# Substitutions in a minibinder against a DUF86 domain-containing protein

The target was a DUF86 domain-containing protein from Campylobacterales.

Target sequence: MFRFTKLQDTLGDKIFKLIVANYEQEVSSLPFIDILNKLEKTEYIFSAKEWMNLRKVRNNIAHQYDDEPEEMSQAINEIVSNKDVLLKIYDKVKQKYNEVF

Starting binder sequence: NNNYYKAIAKQFRDILIDAAGIILILQKPLFRKQVKYIIENGDGEDAEKKIKKLRKKYVKDVKEVKEEVLELLKDV

Folding the sequences together gives this model.
């Protein structure tokens, strides 16, 4: 599995939910968009919409990865094209995390 | 194998190890908060059962993160 998609899943499936769980009693009952909106309001991410757009990239990579060597090359190109966006988001999360925790 | 792509892969490996550290740090205060809630809102025997289950999940989750870090370290 690509480390790019692993980092995105680690952020969205674990870190985002763990952060919000320190603010809310019942995170497991919240729609994911509500988790993102809370993170935006508390300044852990710049934009919930930006994250959702990045999720589309992750889903495209997962489909390409399963098929053919040429689709592997396309997946790598999408990773390179989007790595700075993901790194920017991670840096923002970490900056706010370090201020609070 | 292109040196540029190897450098990107190494950068993400290091970030994934860093992210695992953040996960481990966040899990402990969440566990403590959940235990406190169970004690304040449960009776003794039911609360003990819930705390046992919660601790087992916490230990499993911490172990899984540590195993992922060890696997990432092998890829140097």
């Amino acid at each position: 599995m690509f480390r790019f998609t692993k980092l995105q899943d680690t952020l969205g499936d674990k870190i985002f939910k763990l952060i919000v769980a320190n603010y809310e009693q019942e995170v497991s009952s919240l729609p994911f968009i509500d988790i993102l909106n809370k993170l935006e309001k508390t300044e852990y991410i710049f934009s919930a919409k930006e994250w959702m757009n990045l999720r589309k990239v992750r889903n495209n990579i997962a489909h390409q990865y399963d098929d053919e060597p040429e689709e592997m090359s396309q997946a790598i190109n999408e990773i390179v094209s989007n790595k700075d966006v993901l790194l920017k988001i991670y840096d923002k999360v970490k900056q706010k995390y370090n201020e609070v925790f | 194998n292109n040196n540029y792509y190897k450098a990107i892969a190494k950068q993400f490996r290091d970030i994934l190890i860093d992210a695992a550290g953040i996960i481990l740090i966040l899990q402990k205060p969440l566990f403590r908060k959940q235990v406190k809630y169970i004690i304040e809102n449960g009776d003794g025997e039911d609360a003990e059962k819930k705390i046992k289950k919660l601790r087992k999940k916490y230990v499993k989750d911490v172990k899984e993160v540590k195993e992922e870090v060890l696997e990432l370290l092998k890829d140097v």

Every structure and binding outcome here was computed, and nothing was measured experimentally.

Design 1. Ile8→Ala/Phe12→Leu/Ile23→Asn altered the first helix of the starting binder, the initial parent. Ile8 had touched target Lys83, Phe12 target Arg3, Phe4, Leu7, Lys83, Leu86 and Leu87, and Ile23 target Lys14, Ile15 and Leu18. The combination hurt predicted binding badly. No reliable complex emerged, perhaps because so much nonpolar surface was removed at once.

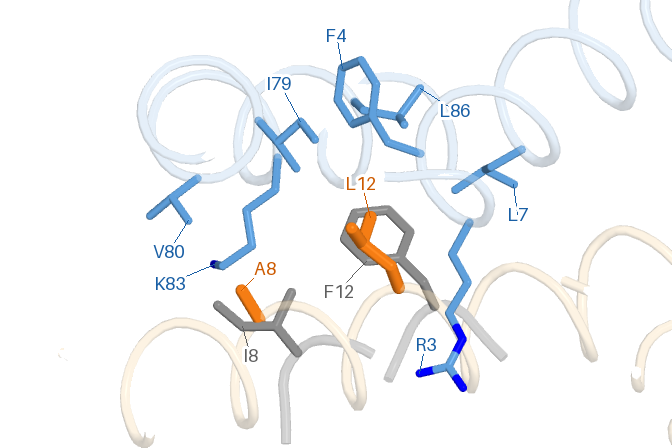
Phe12→Leu and Ile8→Ala near target Arg3, Phe4 and Lys83, with old side chains gray, new ones orange and target residues blue. The close-ups each come from a single predicted structure, whose polar contacts are dashed; the text goes by what most predictions agree on, which may be fewer bonds.

Design 2. Gln11→Asn/Leu26→Ala shortened a glutamine that grazed target Leu87 and a leucine resting against target Leu18, Tyr97 and Phe101. With both in place, predicted binding fell steeply. The binder could not be placed confidently, plausibly because alanine left that hydrophobic patch unfilled.

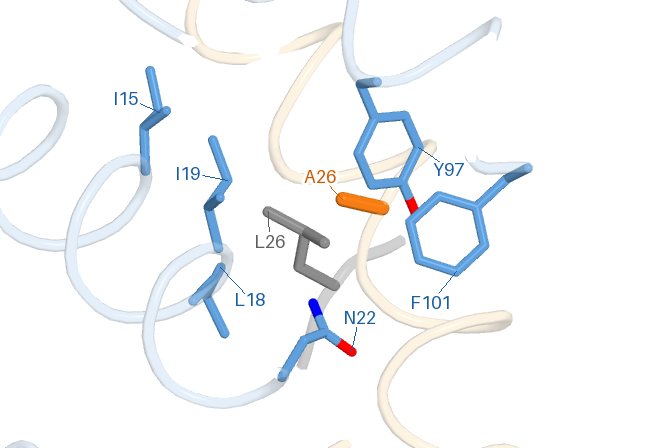
Leu26→Ala among target Leu18, Tyr97 and Phe101.

Design 3. Tyr5→Trp enlarged a ring near the binder's N-terminus that lay against target Ile76 and Val80. Predicted recognition of the target was poorer than in the parent. Tryptophan touched the same residues, so the contacts did not explain the decline.

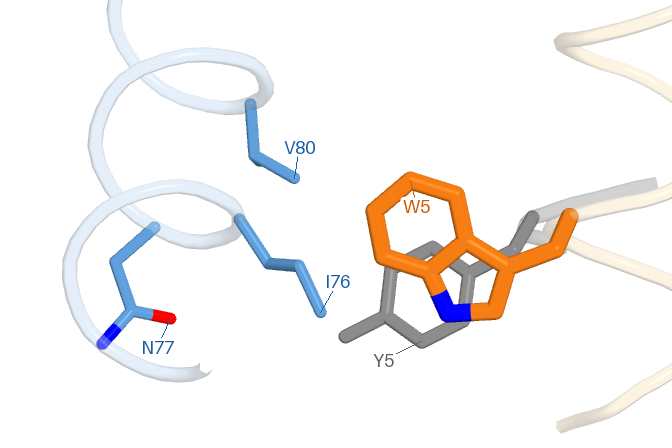
Tyr5→Trp beside target Ile76 and Val80.

Design 4. Pro29→Ser replaced a first-helix proline that only brushed target Asn22. Relative to the parent, predicted binding improved, and this became the new parent. Ser29 hydrogen-bonded to target Asn22 and touched Phe101. Binder Leu26 gained target Ile15 and a backbone hydrogen bond to Asn22, and binder Ile22 reached target Lys94, although binder Lys33 lost its bond to the target's Ala21 backbone. Serine's hydroxyl probably suited the amide of Asn22, and removing proline may have let the helix settle.

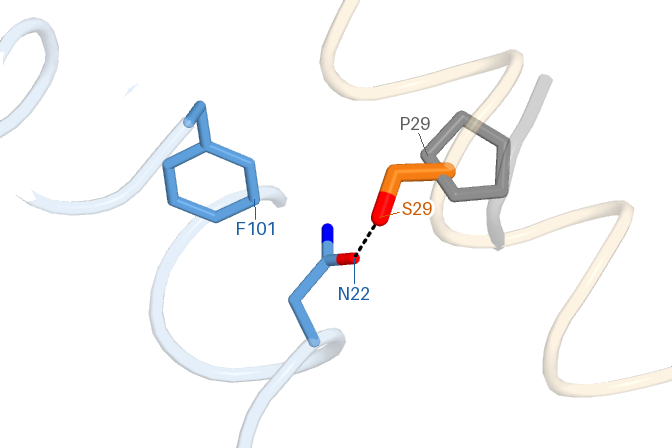
Pro29→Ser beside target Asn22 and Phe101.

Design 5. Ile15→Thr/Ile23→Val trimmed two binder isoleucines, the first against target Leu7 and Tyr90, the second against target Lys14, Ile15 and Leu18. The pair helped predicted binding and was carried forward. Thr15 kept its partners, while Val23 lost only Leu18. Binder Gln11 now packed against target Leu87, and binder Ile22 against target Ile15 and Tyr90. Smaller branched side chains may have allowed a closer fit, though neither was tested alone.

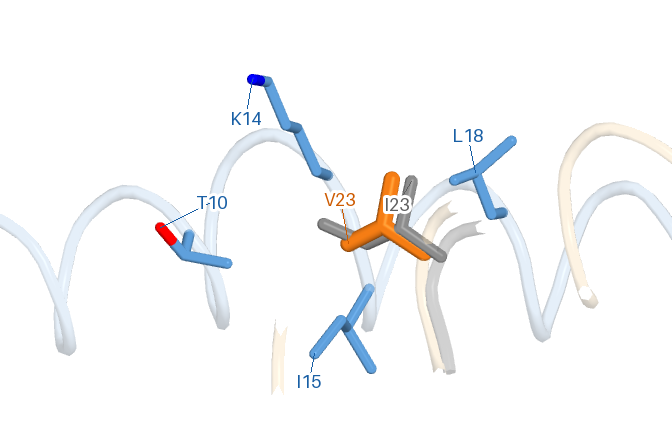
Ile23→Val near target Lys14, Ile15 and Leu18.

Design 6. Tyr5→Leu/Leu26→Ser changed the ring against target Ile76 and Val80 and the leucine among target Ile15, Leu18, Ile19, Tyr97 and Phe101. With these in place, predicted binding dropped sharply. Leu5 retained only Ile76. Ser26 touched Leu18 and hydrogen-bonded to Tyr97 but lost its other partners, suggesting that a polar bond was poor compensation for hydrophobic packing.

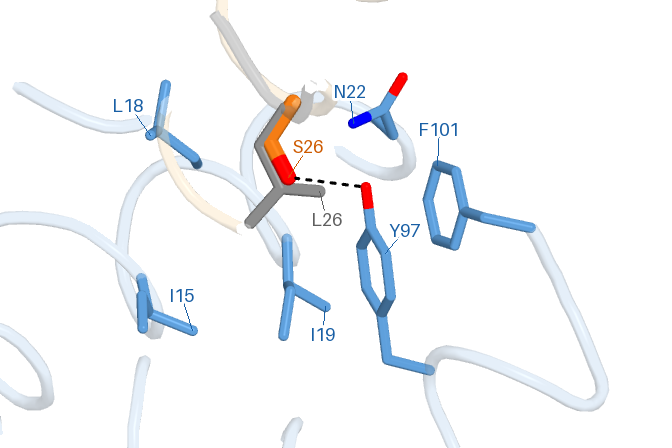
Leu26→Ser among target Leu18, Tyr97 and Phe101.

Design 7. The substitutions were Asp18→Glu/Leu26→Asp/Asp75→Tyr. Asp18 had hydrogen-bonded to target Tyr90 and paired with Lys94, Leu26 had filled the patch around target Tyr97, and Asp75, in the binder's tail, had formed a salt bridge with target Arg3. Predicted recognition was far poorer than in the parent. There was no credible pose; burying a carboxylate at binder position 26 and removing the tail's charge were both plausible costs.

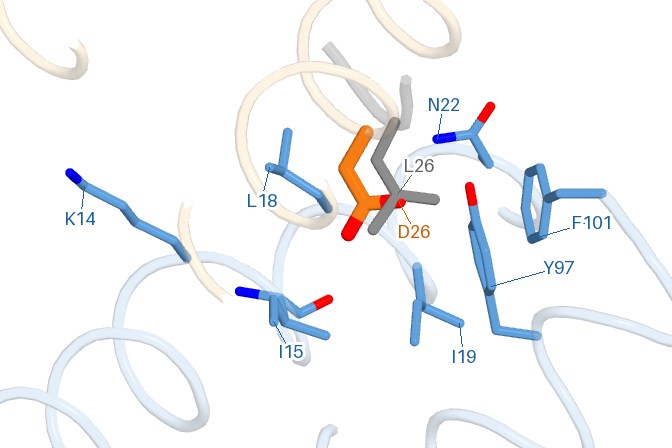
Leu26→Asp near target Leu18, Tyr97 and Phe101, with the variant overlaid on the parent's pose.

Design 8. Ala9→Leu/Phe12→Leu/Val76→Pro involved Ala9, whose backbone hydrogen-bonded to target Arg3, the broadly contacting Phe12 beside target Phe4, and terminal Val76, which had no steady partner. Predicted binding improved on the parent's, and all three were retained. Leu9 kept the backbone bond, Leu12 touched only target Arg3 and Phe4, and Pro76 grazed Arg3. Binder Ile8 gained target Val80 as binder Tyr5 lost it, binder Gln11 hydrogen-bonded to target Lys83, and binder Arg13 lay close to the like charge of Arg3. The helix may have reseated around the smaller residue. Leu12 was tolerated here, which pointed suspicion in design 1 toward the other substitutions.

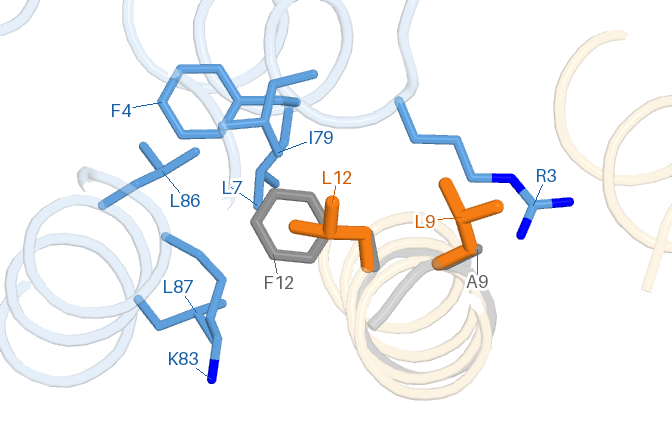
Phe12→Leu and Ala9→Leu near target Arg3, Phe4 and Leu7.

Design 9. Tyr4→Phe removed the hydroxyl from a binder ring lying against target Val80. This neither helped nor hurt predicted binding appreciably, and the parent was kept. Phenylalanine made the same contact, suggesting that the hydroxyl contributed little.

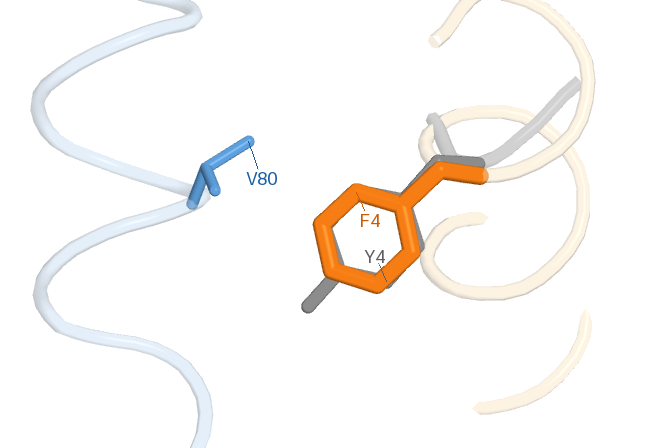
Tyr4→Phe beside target Val80.

Design 10. Leu9→Gln/Leu12→Arg/Ile22→Leu replaced both leucines at target Arg3 and an isoleucine touching target Ile15, Tyr90, Lys94 and Tyr97. With these in place, predicted binding fell a long way. Gln9 added a hydrogen bond to Arg3, but Arg12 lost target Phe4 and approached the positive Lys83, while Leu22 lost Tyr90 and Lys94. Binder Tyr5 and Ile8 also lost their packing. Charge repulsion may have lifted that end of the helix.

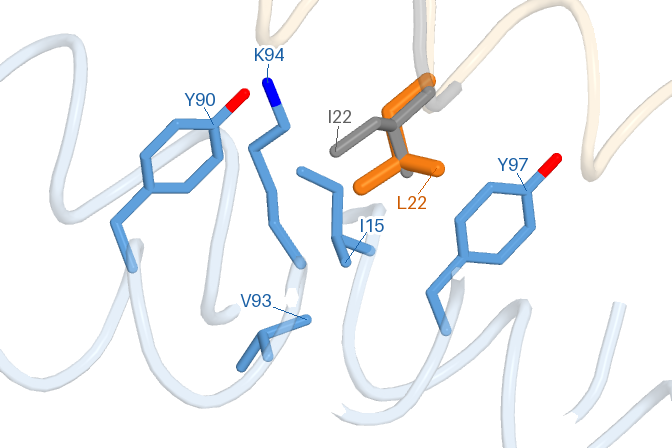
Ile22→Leu among target Ile15, Tyr90, Lys94 and Tyr97.

Design 11. In Leu12→Gln/Val65→Arg/Pro76→Val, the outgoing leucine had touched target Arg3 and Phe4, the second-helix valine had grazed target Lys14, and the proline had grazed Arg3. Predicted recognition was much poorer than in the parent. Gln12 lost Phe4, Arg65 sat near the like charge of Lys14, and Val76 had no stable contact. Binder Tyr5 and Ile8 again came away, suggesting that a nonpolar residue at position 12 helped seat them.

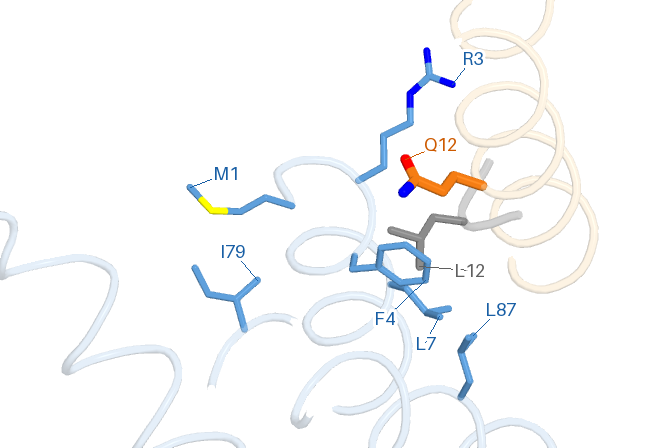
Leu12→Gln near target Arg3, Phe4 and Leu7.

Design 12. Leu16→Ile changed the branching of a binder side chain against target Arg3, Lys6 and Leu7. Predicted binding remained about level, so the parent stayed. Isoleucine kept the same partners, presumably because it offered similar size and hydrophobicity.

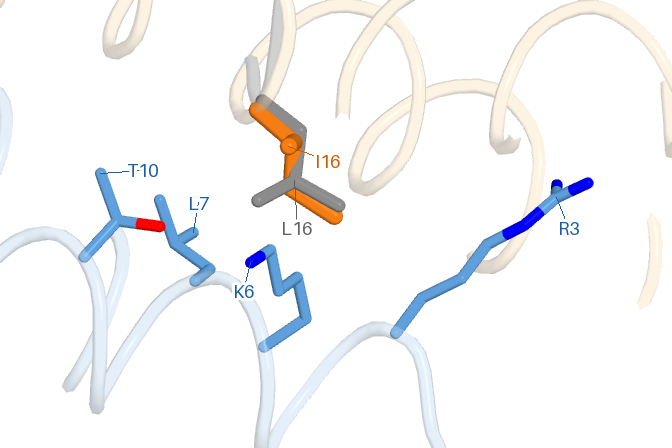
Leu16→Ile beside target Arg3, Lys6 and Leu7.

Design 13. Arg13→Glu/Val23→Tyr reversed a charge lying against target Arg3 and enlarged the valine touching target Lys14 and Ile15. The pair hurt predicted binding severely. Glu13 formed a salt bridge with Arg3, but the backbone bonds from binder Leu9 and Asp75 to that arginine disappeared. Tyr23 exchanged target Ile15 for Leu18, and binder Ile22 lost Ile15 too. The bulky ring may have wedged the helices apart.

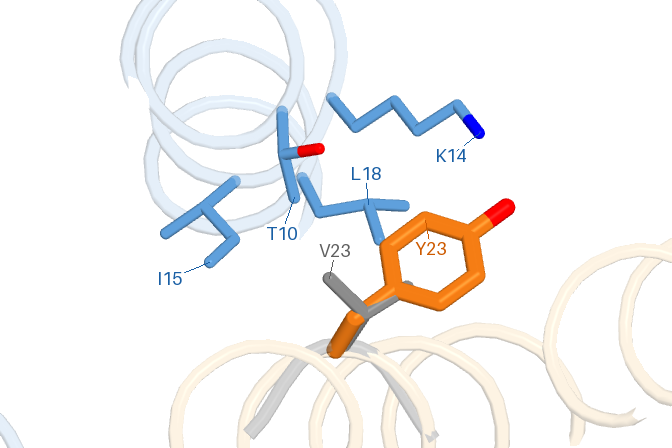
Val23→Tyr near target Lys14, Ile15 and Leu18.

Design 14. Ile8→Met/Arg13→Glu/Asp18→Thr changed residues contacting, respectively, target Val80 and Lys83, Arg3, and Tyr90 and Lys94. With these in place, predicted binding fell. Met8 additionally reached target Ile79, but Glu13 hardly touched Arg3, and Thr18 only brushed its partners. Binder Leu9 lost its backbone bond and Asp75 its salt bridge to Arg3. The lost polar links probably outweighed the extra packing.

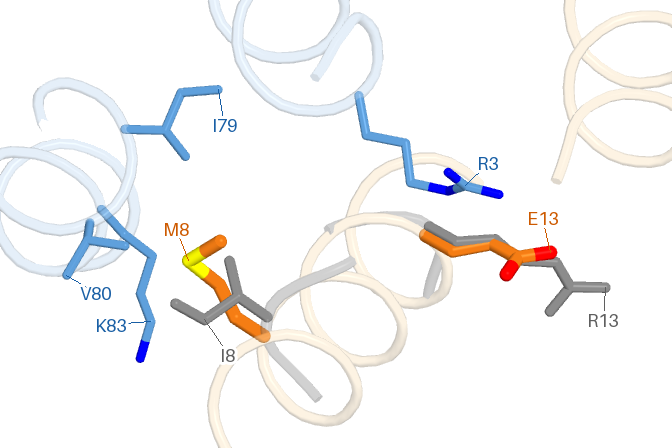
Ile8→Met and Arg13→Glu near target Arg3, Ile79, Val80 and Lys83.

Design 15. Thr15→Gln/Leu16→Phe/Ala19→Lys enlarged the middle of the binder's first helix. Thr15 had touched target Leu7, Leu87 and Tyr90, Leu16 target Arg3, Lys6 and Leu7, and Ala19 target Tyr90, which also hydrogen-bonded to its backbone. Predicted recognition was far below the parent's. No dependable complex was obtained, possibly because this stretch lacked room.

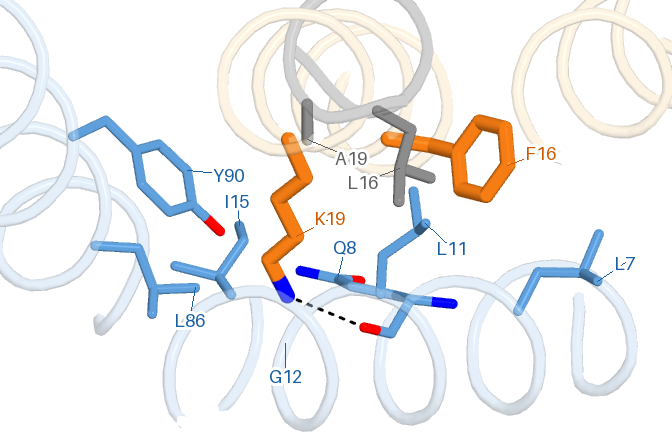
Ala19→Lys and Leu16→Phe near target Leu7, Leu11 and Tyr90.

Design 16. Leu9→Lys/Leu12→Ile/Lys33→Ile replaced the leucines at target Arg3 and a lysine hydrogen-bonded to the backbone of target Asn22. Relative to the parent, predicted binding deteriorated greatly. The pose was too uncertain to interpret, although Lys9 would have added positive charge near Arg3, and the Ile33 side chain could not donate a hydrogen bond.

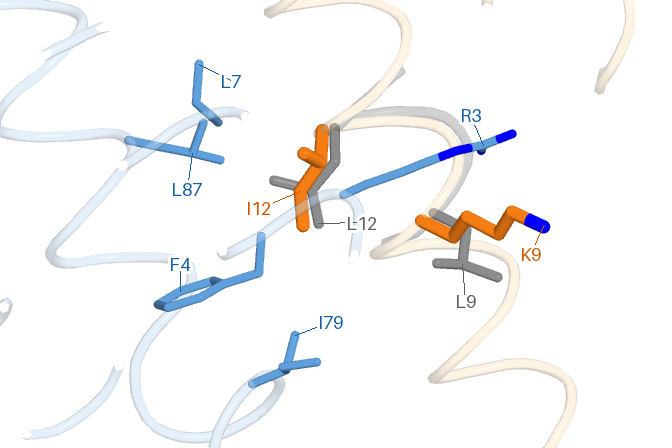
Leu12→Ile and Leu9→Lys near target Arg3 and Phe4, with the variant overlaid on the parent's pose.

Design 17. Gln11→Val/Leu16→Tyr/Ala19→Asp replaced a glutamine bonded to target Lys83 and touching Leu87, the leucine over target Leu7, and the alanine against target Tyr90. Together they hurt predicted binding heavily. No confident placement was found. As in design 15, an aromatic residue at binder position 16 accompanied a charge at 19, so crowding or charge burial was plausible, but their effects could not be separated.

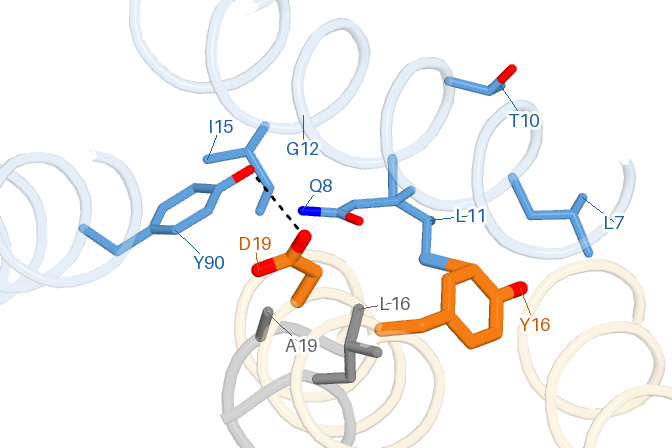
Ala19→Asp and Leu16→Tyr near target Leu7, Leu11 and Tyr90.

Design 18. In Tyr5→Phe/Ser29→Asp/Leu30→Ile, the tyrosine had touched target Ile76, the serine had bonded to target Asn22, and the leucine had packed against target Ala21 and Asn22. With these in place, predicted binding plunged. Phe5 added target Ile79, but Asp29 merely grazed target Phe101, and Ile30 shifted to target Leu18 and Ala21. Hydrogen bonds from binder positions 26, 29 and 30 to Asn22 vanished, as did binder Ile25's packing against target Tyr97. Disruption around Asn22 was a likely cause.

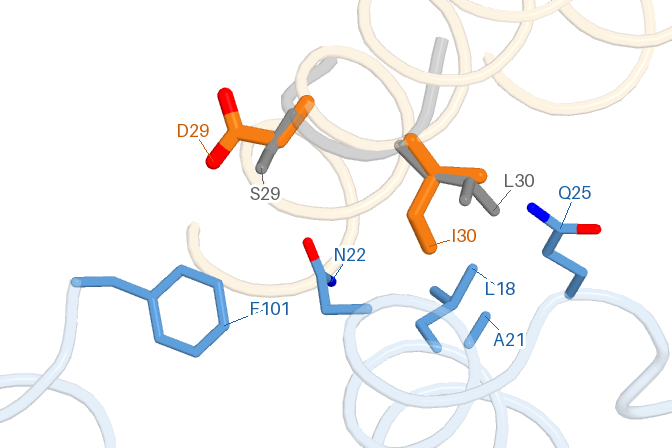
Leu30→Ile and Ser29→Asp near target Leu18, Ala21, Asn22 and Phe101.

Design 19. Thr15→Val/Leu26→Phe/Ser29→Val changed the threonine against target Leu7, Leu87 and Tyr90, the leucine in the patch around target Tyr97, and the serine bonded to target Asn22. Predicted recognition was far poorer than in the parent. Val15 kept its contacts, but Phe26 lost target Ile15 and the backbone bond to Asn22, and Val29 touched only target Phe101. Binder Ile22 lost target Ile15 and Tyr97. Added hydrophobicity apparently could not replace fit and hydrogen bonding.

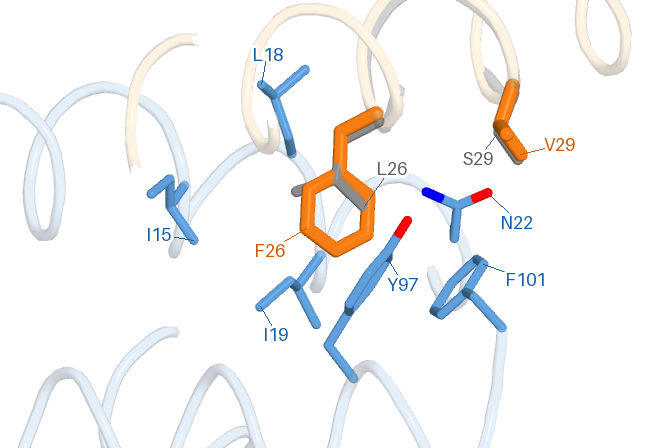
Leu26→Phe and Ser29→Val near target Ile15, Asn22, Tyr97 and Phe101.

The best overall was design 8, carrying Ala9→Leu/Phe12→Leu/Ile15→Thr/Ile23→Val/Pro29→Ser/Val76→Pro. It had a confidently modelled interface and far better predicted binding than the starting binder.

Final binder sequence: NNNYYKAILKQLRDTLIDAAGIVLILQKSLFRKQVKYIIENGDGEDAEKKIKKLRKKYVKDVKEVKEEVLELLKDP

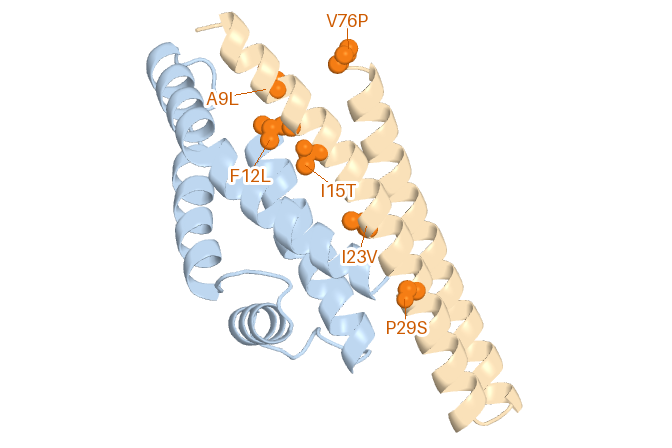
The final complex, with the target pale blue, the binder pale orange and side chains that differ from the start as orange spheres.

The predictions favored a long helix presenting modestly sized, mostly nonpolar side chains. On the binder, that meant Leu26 among target Leu18, Tyr97 and Phe101, Ile22 against target Ile15 and Tyr90, Leu12 against target Phe4, and leucine or isoleucine at 16 over target Leu7. Compact Thr15, Ala19 and Val23 suited the middle, while tyrosine or phenylalanine at 4, Tyr5 and Ile8 covered target Ile76 and Val80.

The favored polar links joined binder Ser29 to target Asn22, binder Asp18 to target Tyr90 and Lys94, binder Gln11 to target Lys83, and binder Asp75 to target Arg3. Binder Glu68, never varied, paired with target Lys6 and Lys14.

The predictions disfavored tryptophan at binder position 5, polar residues at 12, aromatic rings at 16 or 23, charges at 19, glutamate at 13, added positive charge near target Lys14 or Lys83, and every replacement tried for Leu26 or Ser29. Apart from the tryptophan, these came in combined substitutions, so the blame assigned to each remained an inference.